Antibody Fv designs against a Chroococcales RelE/ParE family toxin

Target, a type II toxin-antitoxin system toxin: MTYKVRLTAKANKVYSEADPILKKKIAKCLKLLQETPKNYPQIKALKGEFAGKYRFRVGDYRVIYTVDDSQSQVIVLLIEHRNQAYRQ

Starting Fv, numbered sequentially along each chain (H: heavy, L: light; target residues unprefixed): VH: EVQLVESGGGLVQPGGSLRLSCAASGFTVSDYEMHWVRQAPGKGLEWVAYIEAGDSVISYADSVKGRFTISADTSKNTAYLQMNSLRAEDTAVYYCARASYYSSPNDPGLEGDYLAYWGQGTLVTVSS VL: DIQMTQSPSSLSASVGDRVTITCRASQSIDTLLAWYQQKPGKAPKLLIYSASSLQSGVPSRFSGSRSGTDFTLTISSLQPEDFATYYCQQSWSNQWTFGQGTKVEIK

Modelled complex:
């Protein structure tokens, strides 16, 4: 099953501005989300106030996204360093 | 310079409670997975729980779920394991450990978590 | 959960011997396997991560390899300080599991 992965403007800005090493790692993350958006070692389902979202760990960064199974779609909401506002 | 120091172990009766502390230095506790791993006398290693406080992620082994609670206090840079309803089979040395994340140069989309830093352990004895 | 089965449970070897220890995962874990060394009365020490990568400060006589779900730790020339118990551990799932351990005794 293949999901269409879309990025918000905010997430896309971080991705497009990432250095080459980080950009390559994020690109692999986006490809994996097309295939297995819920079952991969770096993926955790978030709880509490972030319920309904998922986190994919990419080094010191977190890719935060939602999965719409009915439309086979993944929406990447944020790509942020682990010391960013979503965690506070 | 990463250091982990466990404390709070001791002798306790079945059904009793203890709280273990893991004082961390050289890093911020909320930035990493903090793990508890135990080892009963003469036995192998058994993973107990972890917390990644920054991402609000917690996981427990089935053997302790509902009885143990892992937490972290960022202001004290300390992780805790609250152990309730203790049983004789909970007798063990309890290690605190911090995960480190490694990605392969050949597969940067795959990261592994591995326990690179360990404390020296604190003994919990559950006995009548 | 994912079971990690080590073999042998124990072995005796002489200084200079080549020692191999095997760990089998009950399902695919890709390369998410670590090897730890533990000496009596001490905390475990990470030796190998990602199945085959050597942790900083670990002697090069230690190596790891993978074939499918079978993983091997090799000590190319056993030294007196290598007397210890060795554990494999998977980090694929959110519930981590260790192998039961392999005790290496010096003859």
């Amino acid at each position: 099953m293949t999901y269409k992965v879309r990025l918000t403007a905010k997430a896309n800005k971080v991705y497009s501005e990432a250095d080459p090493i980080l950009k390559k790692k994020i690109a692999k993350c986006l490809k994996l989300l097309q295939e297995t958006p819920k079952n991969y070692p770096q993926i955790k389902a978030l709880k509490g106030e972030f319920a309904g979202k998922y986190r994919f760990r990419v080094g010191d960064y977190r890719v935060i996204y939602t999965v719409d199974d009915s439309q086979s779609q993944v929406i990447v909401l944020l790509i942020e360093h682990r010391n960013q506002a979503y965690r506070q | 310079e990463v250091q982990l120091v466990e404390s709070g172990g001791g002798l306790v009766q079945p059904g009793g409670s203890l709280r273990l502390s893991c004082a961390a230095s050289g890093f911020t506790v909320s930035d990493y997975e903090m793990h508890w791993v135990r080892q009963a006398p003469g036995k192998g290693l058994e993973w107990v729980a972890y917390i990644e406080a920054g991402d609000s992620v917690i996981s427990y082994a089935d053997s302790v779920k509902g009885r143990f609670t892992i937490s972290a206090d960022t202001s004290k840079n300390t992780a805790y394991l609250q152990m309730n309803s203790l049983r004789a089979e909970d007798t063990a040395v309890y290690y605190c450990a911090r995960a480190s994340y490694y990605s392969s140069p050949n597969d940067p989309g795959l990261e592994g978590d591995y326990l690179a830093y360990w404390g020296q352990g604190t003994l919990v004895t559950v006995s009548s | 959960d994912i079971q990690m089965t080590q073999s042998p449970s124990s072995l005796s070897a002489s200084v200079g011997d080549r020692v191999t220890i095997t760990c089998r995962a009950s399902q695919s874990i890709d390369t998410l396997l670590a090897w730890y060394q533990q000496k009596p009365g001490k905390a475990p020490k990470l030796l190998i991560y990602s199945a085959s990568s050597l942790q900083s400060g670990v002697p090069s006589r230690f190596s790891g390899s993978r074939s499918g779900t079978d993983f091997t730790l090799t000590i190319s020339s056993l030294q007196p300080e290598d007397f210890a118990t060795y554990y494999c551990q998977q980090s694929w799932s959110n519930q981590w599991t260790f192998g039961q351990g392999t005790k290496v005794e010096i003859k």

Every structure and effect described here was predicted by computation, not measured.

1. Engineered into the starting design, H:G54H + H:P108A was predicted to loosen binding greatly. H:G54 in CDR-H2 had hydrogen-bonded to R87 through its backbone, and H:P108 in CDR-H3 had rested against K25. The mutant could not be placed reliably, leaving the cause open.

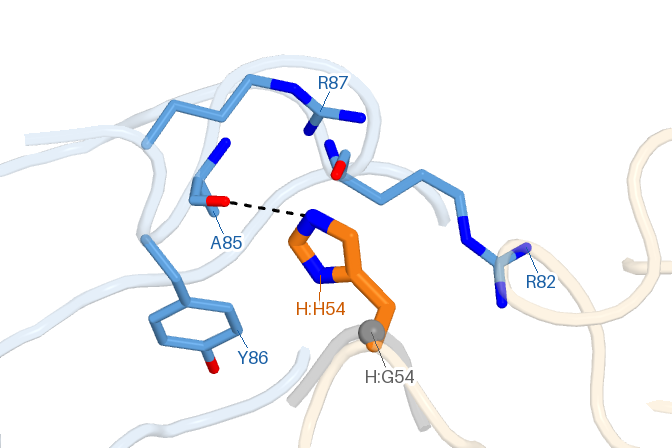
H:G54H near R82, Y86 and R87, with the old side chain gray, the new one orange and target residues blue. These views use one predicted model apiece and draw its polar contacts as dashes; the discussion ignores those that don't recur across predictions.

2. H:S56Y + H:N106D was expected to bind more tightly than the starting design, and became the working design. The serine had only grazed K47, whereas H:Y56 formed a backbone-to-backbone hydrogen bond with it and packed against loop residues F50 and Y86. Position H:106 made no steady contact either way. The aromatic packing plausibly outweighed the loss of the H:E33–R57 salt bridge and CDR-H2's bonds to R87, though neither mutation was tested alone.

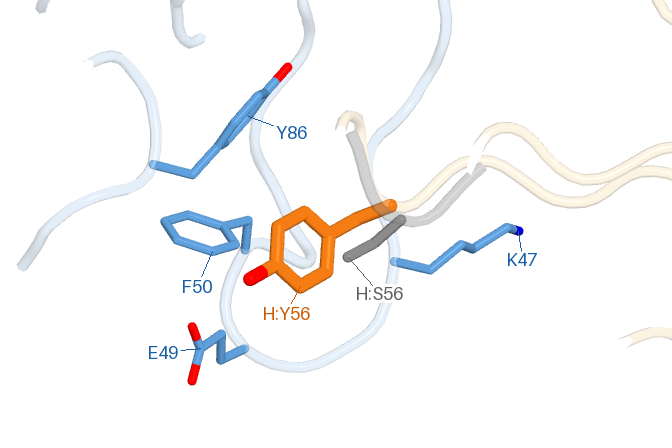
H:S56Y near K47, E49, F50 and Y86.

3. For predicted binding, H:Y56S + H:Y114F was severely detrimental, and no dependable pose emerged. H:Y114 had made no steady target contact, so removing the ring that lay against F50 and Y86 was the likelier cause.

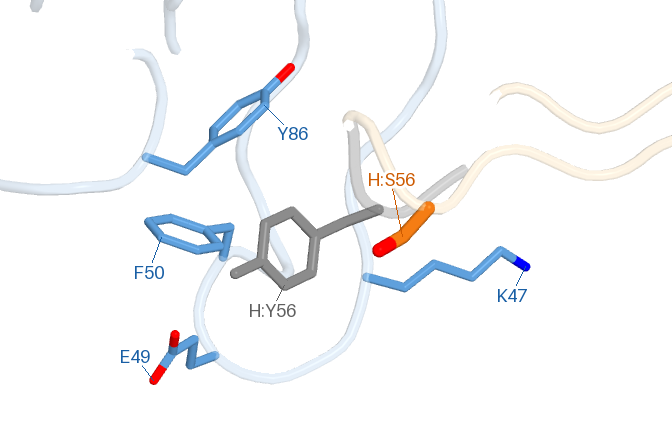
H:Y56S near K47, E49, F50 and Y86.

4. H:D107Y + L:W92Y was a probable major impairment. H:D107 had formed a salt bridge with helix residue K28, and L:W92 in CDR-L3 had covered Y40 and P41. The mutations removed a charge and shrank a ring, but the complex was too uncertain to show which mattered.

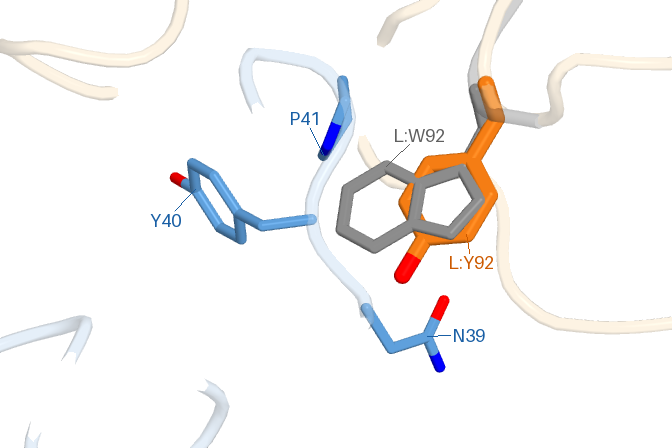
L:W92Y near N39, Y40 and P41.

5. Between H:Y56I + H:S103Y and the working design, the better predicted binder was the working design, by far. No credible pose was found. Isoleucine may have replaced the flat ring at F50 and Y86 poorly, or tyrosine may have crowded CDR-H3 where H:S103 had just brushed K25.

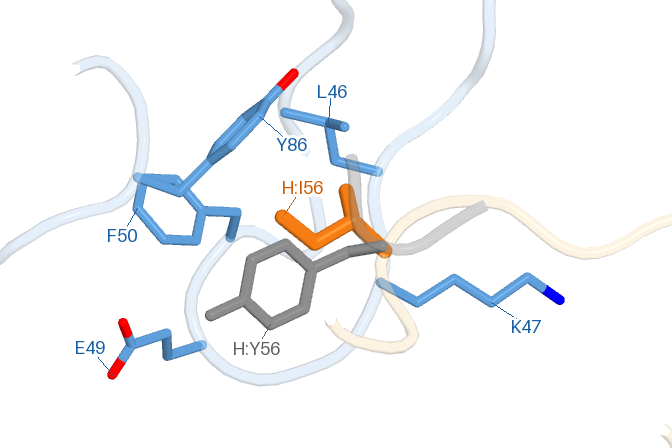
H:Y56I near K47, F50 and Y86.

6. With H:Y101K + H:D107T, computed affinity fell far below the working design's. H:Y101 had packed against R57 and G59; lysine kept only the R57 contact and brought like charges together. Threonine gave up the K28 salt bridge, and H:E111 lost its backbone hydrogen bond to Q42. Both charge changes appeared ill suited to this basic surface.

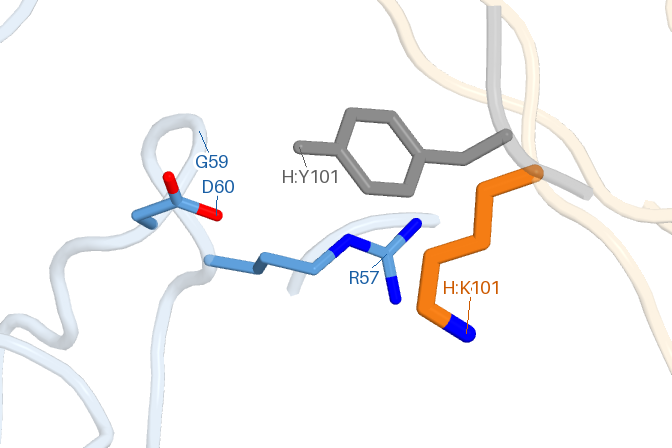
H:Y101K near R57, G59 and D60.

7. Introducing H:V57R + H:S103R was predicted to weaken binding sharply. H:V57 had packed against K44, and H:S103 had sat at the edge of K25. Arginines beside these lysines could have caused repulsion or crowding, but there was no trustworthy pose to check.

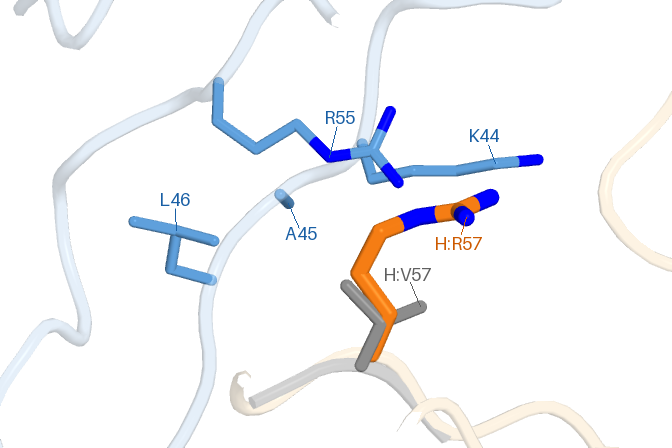
H:V57R, laid onto the earlier design's pose, near K44, L46 and R55.

8. H:G54W + H:D107E was expected to bind much less tightly than the working design, and its placement was unresolved. H:G54 had only skimmed Y86, but its loop may have needed glycine's small size or flexibility. Glutamate kept the charge that had paired with K28 while lengthening its reach.

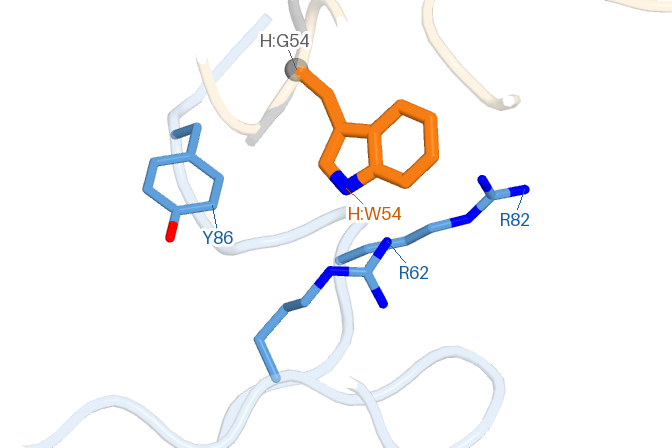
H:G54W near R62, R82 and Y86.

9. In terms of modelled binding, H:D55M + H:D113E was detrimental. Methionine packed against R62 and I64 but surrendered the aspartate's salt bridges with R55 and R62 and its hydrogen bond to Y86. H:Y56 also came away from Y86. Since H:E113 still paired with R57, the lost acid at H:55 seemed the likelier cost, even with H:E33 now bridging to R55.

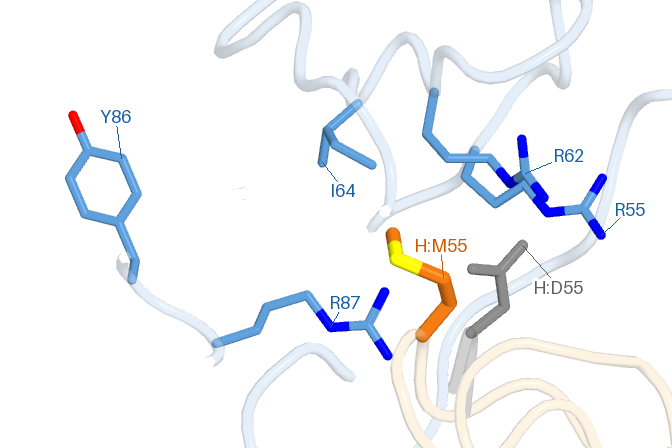
H:D55M near R55, R62, I64 and Y86.

10. H:Y101H + H:G109L was a probable improvement, and became the working design. Leucine kept the glycine's backbone hydrogen bond to Q42 and added packing against K28 and L32 on the helix and F56 on a strand. Histidine stayed against R57, exchanging the G59 contact for a hydrogen bond to the arginine. Filling a largely nonpolar site was an attractive explanation, though the leucine was not tested alone.

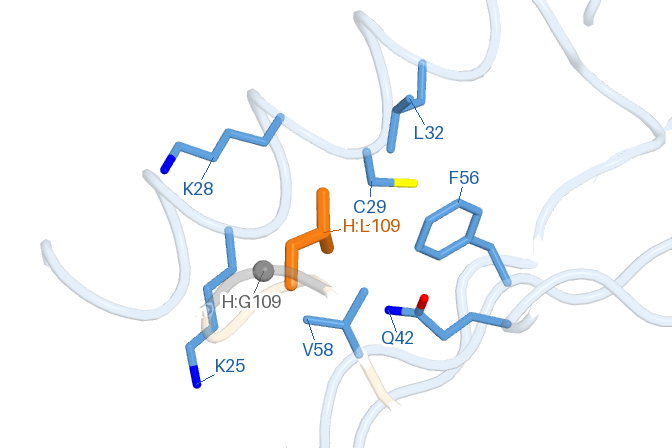
H:G109L near K28, L32, Q42 and F56.

11. Of H:L109V + H:D113P and the working design, the latter was the far stronger predicted binder. The shorter valine touched K25, K28 and F56 but lost L32 and the Q42 hydrogen bond. Proline abolished the H:D113–R57 salt bridge, and H:E111 also let go of R57. H:E52 picked up that arginine, apparently without compensating.

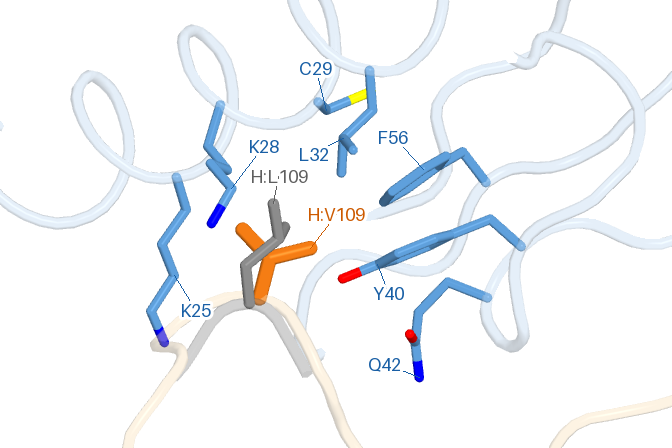
H:L109V near K25, K28, L32, Q42 and F56.

12. H:Y56S + H:V57I left predicted affinity greatly diminished. Serine retained the backbone hydrogen bond with K47 but lost the packing on F50 and Y86, while isoleucine extended the valine's K44 contact to L46 and R55. This suggested that the ring mattered beyond the backbone bond.

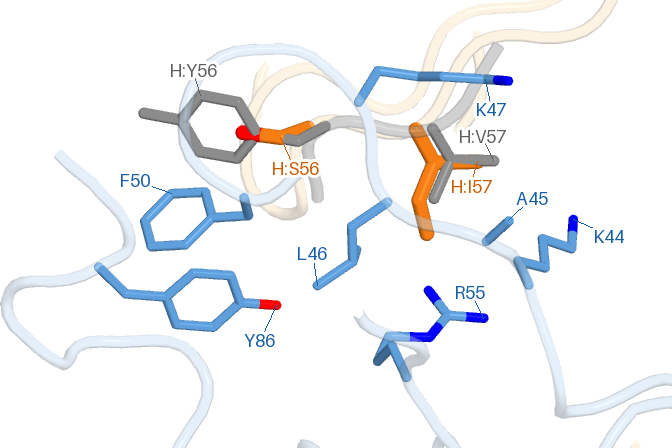
H:Y56S + H:V57I near K44, L46, K47, F50, R55 and Y86.

13. Built into the working design, H:H101D + H:E111S was predicted to loosen binding substantially. Aspartate replaced the histidine's packing and hydrogen bond on R57 with a salt bridge. Serine still bonded to Q42 but lost the glutamate's R57 salt bridge and its hydrogen bond to the G59 backbone, and H:L109 lost its bond to Q42. Relocating the acid apparently could not replace this network.

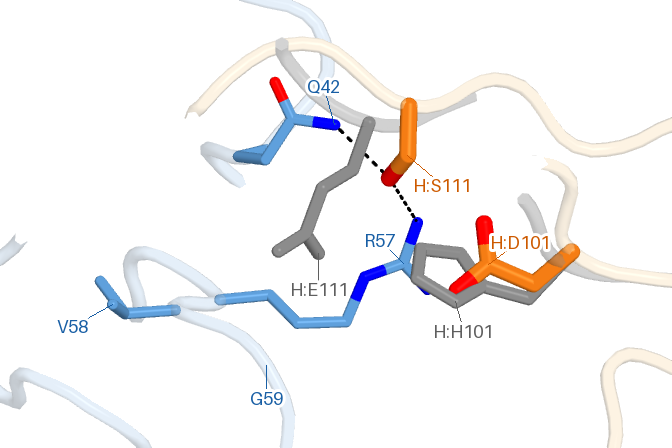
H:H101D + H:E111S near Q42, R57 and G59.

14. H:G54H + H:G112L was expected to bind far more weakly than the working design, and yielded no convincing pose. The glycines had made only glancing contact, H:G54 with Y86 and H:G112 with R57. Larger residues may have distorted the loops, as each H:G54 substitution hinted, though always alongside another mutation.

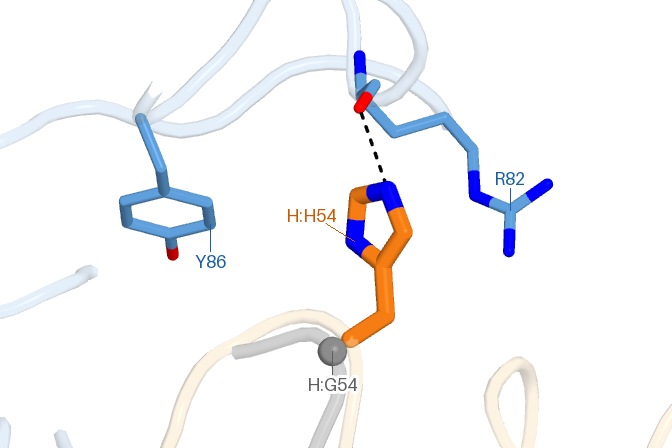
H:G54H near R82 and Y86.

15. For modelled binding, H:Y50R + H:H101Y was beneficial, and it became the working design. The restored H:Y101 packed against R57 and G59 and hydrogen-bonded to the G59 backbone instead of to R57. In CDR-H2, H:R50 replaced a hydrogen bond to K44 with packing that put like charges close together. The tyrosine's fit may have helped, but the contacts did not explain why the arginine was tolerated.

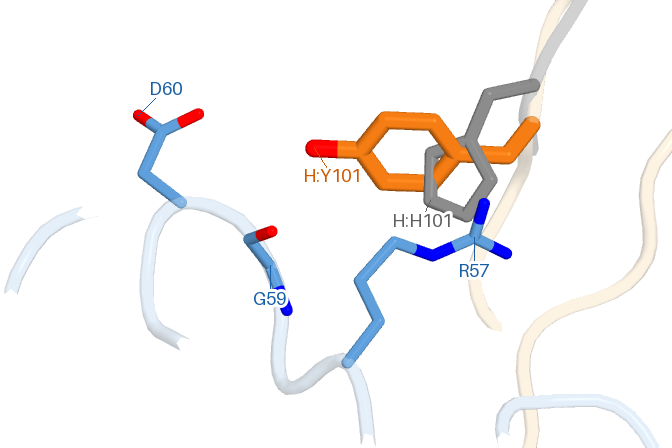
H:H101Y near R57, G59 and D60.

16. H:D55N + H:Y56S was a probable large impairment. Neutral asparagine lost the R55 and R62 salt bridges and the hold on Y86. Serine kept the K47 bond and F50 contact but no longer reached E49 or Y86. The pose shifted, with H:Y101 leaving G59 and H:L109 leaving K25, which suggested that this CDR-H2 pair helped position the whole Fv.

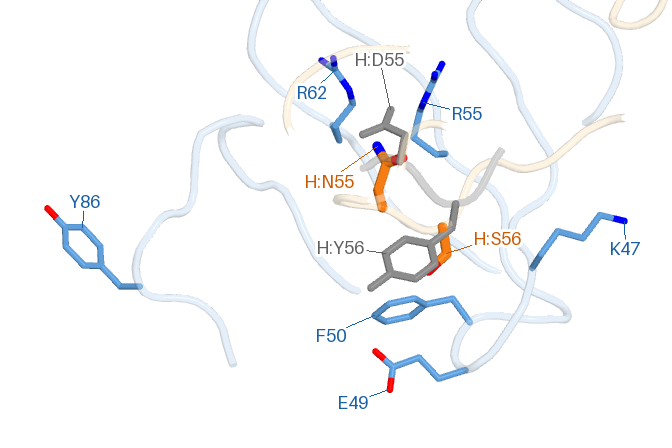
H:D55N + H:Y56S near K47, F50, R55, R62 and Y86.

17. Between H:Y56F + L:S91N and the working design, the better predicted binder was the working design. Phenylalanine reproduced the tyrosine's contacts with K47, E49, F50 and Y86. Asparagine in CDR-L3 lost the serine's faint touch on P41, and H:L109 lost C29. These small differences did not clearly explain the decline.

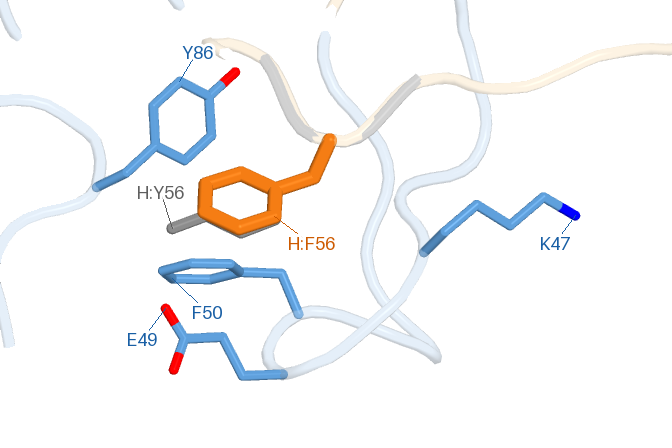
H:Y56F near K47, E49, F50 and Y86.

The best design was mutant 15, which carried H:Y50R + H:S56Y + H:N106D + H:G109L. It was predicted to bind far better than the start, with a confidently modelled interface.

Final sequence: VH: EVQLVESGGGLVQPGGSLRLSCAASGFTVSDYEMHWVRQAPGKGLEWVARIEAGDYVISYADSVKGRFTISADTSKNTAYLQMNSLRAEDTAVYYCARASYYSSPDDPLLEGDYLAYWGQGTLVTVSS VL: DIQMTQSPSSLSASVGDRVTITCRASQSIDTLLAWYQQKPGKAPKLLIYSASSLQSGVPSRFSGSRSGTDFTLTISSLQPEDFATYYCQQSWSNQWTFGQGTKVEIK

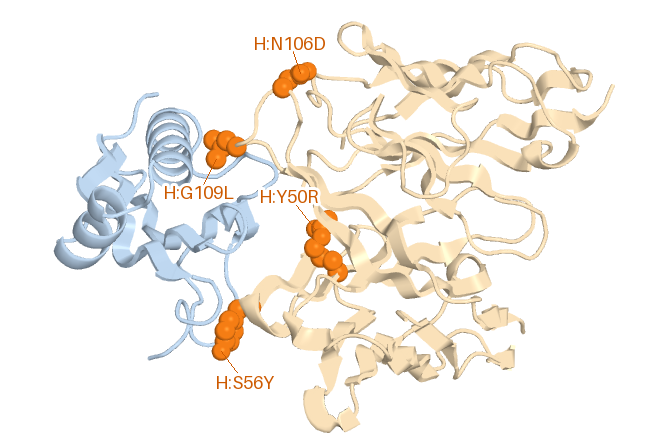
The whole final complex, with the target pale blue, the binder pale orange and side chains that differ from the start as orange spheres.

The predictions favored acids facing this target's basic residues: H:E52 at R55, H:D55 at R55 and R62, H:E111 and H:D113 at R57, and H:D107 at K28. They also favored well-fitted packing groups, namely tyrosine at H:56 against F50 and Y86, leucine at H:109 between the K25–C29 helix segment and F56, and tyrosine at H:101 against R57 and G59. H:L110 and L:W92 covered Y40 and P41, while backbone hydrogen bonds to K47 and Q42 secured the loops.

The predictions disfavored mutants that removed those acids, lost the ring at H:56, shortened H:109, enlarged H:G54, H:S103 or H:G112, or put either charge at H:101. Added positive charge generally fared poorly, with H:R50 the exception. Because every mutation came paired with another, these preferences remained inferences about the individual positions.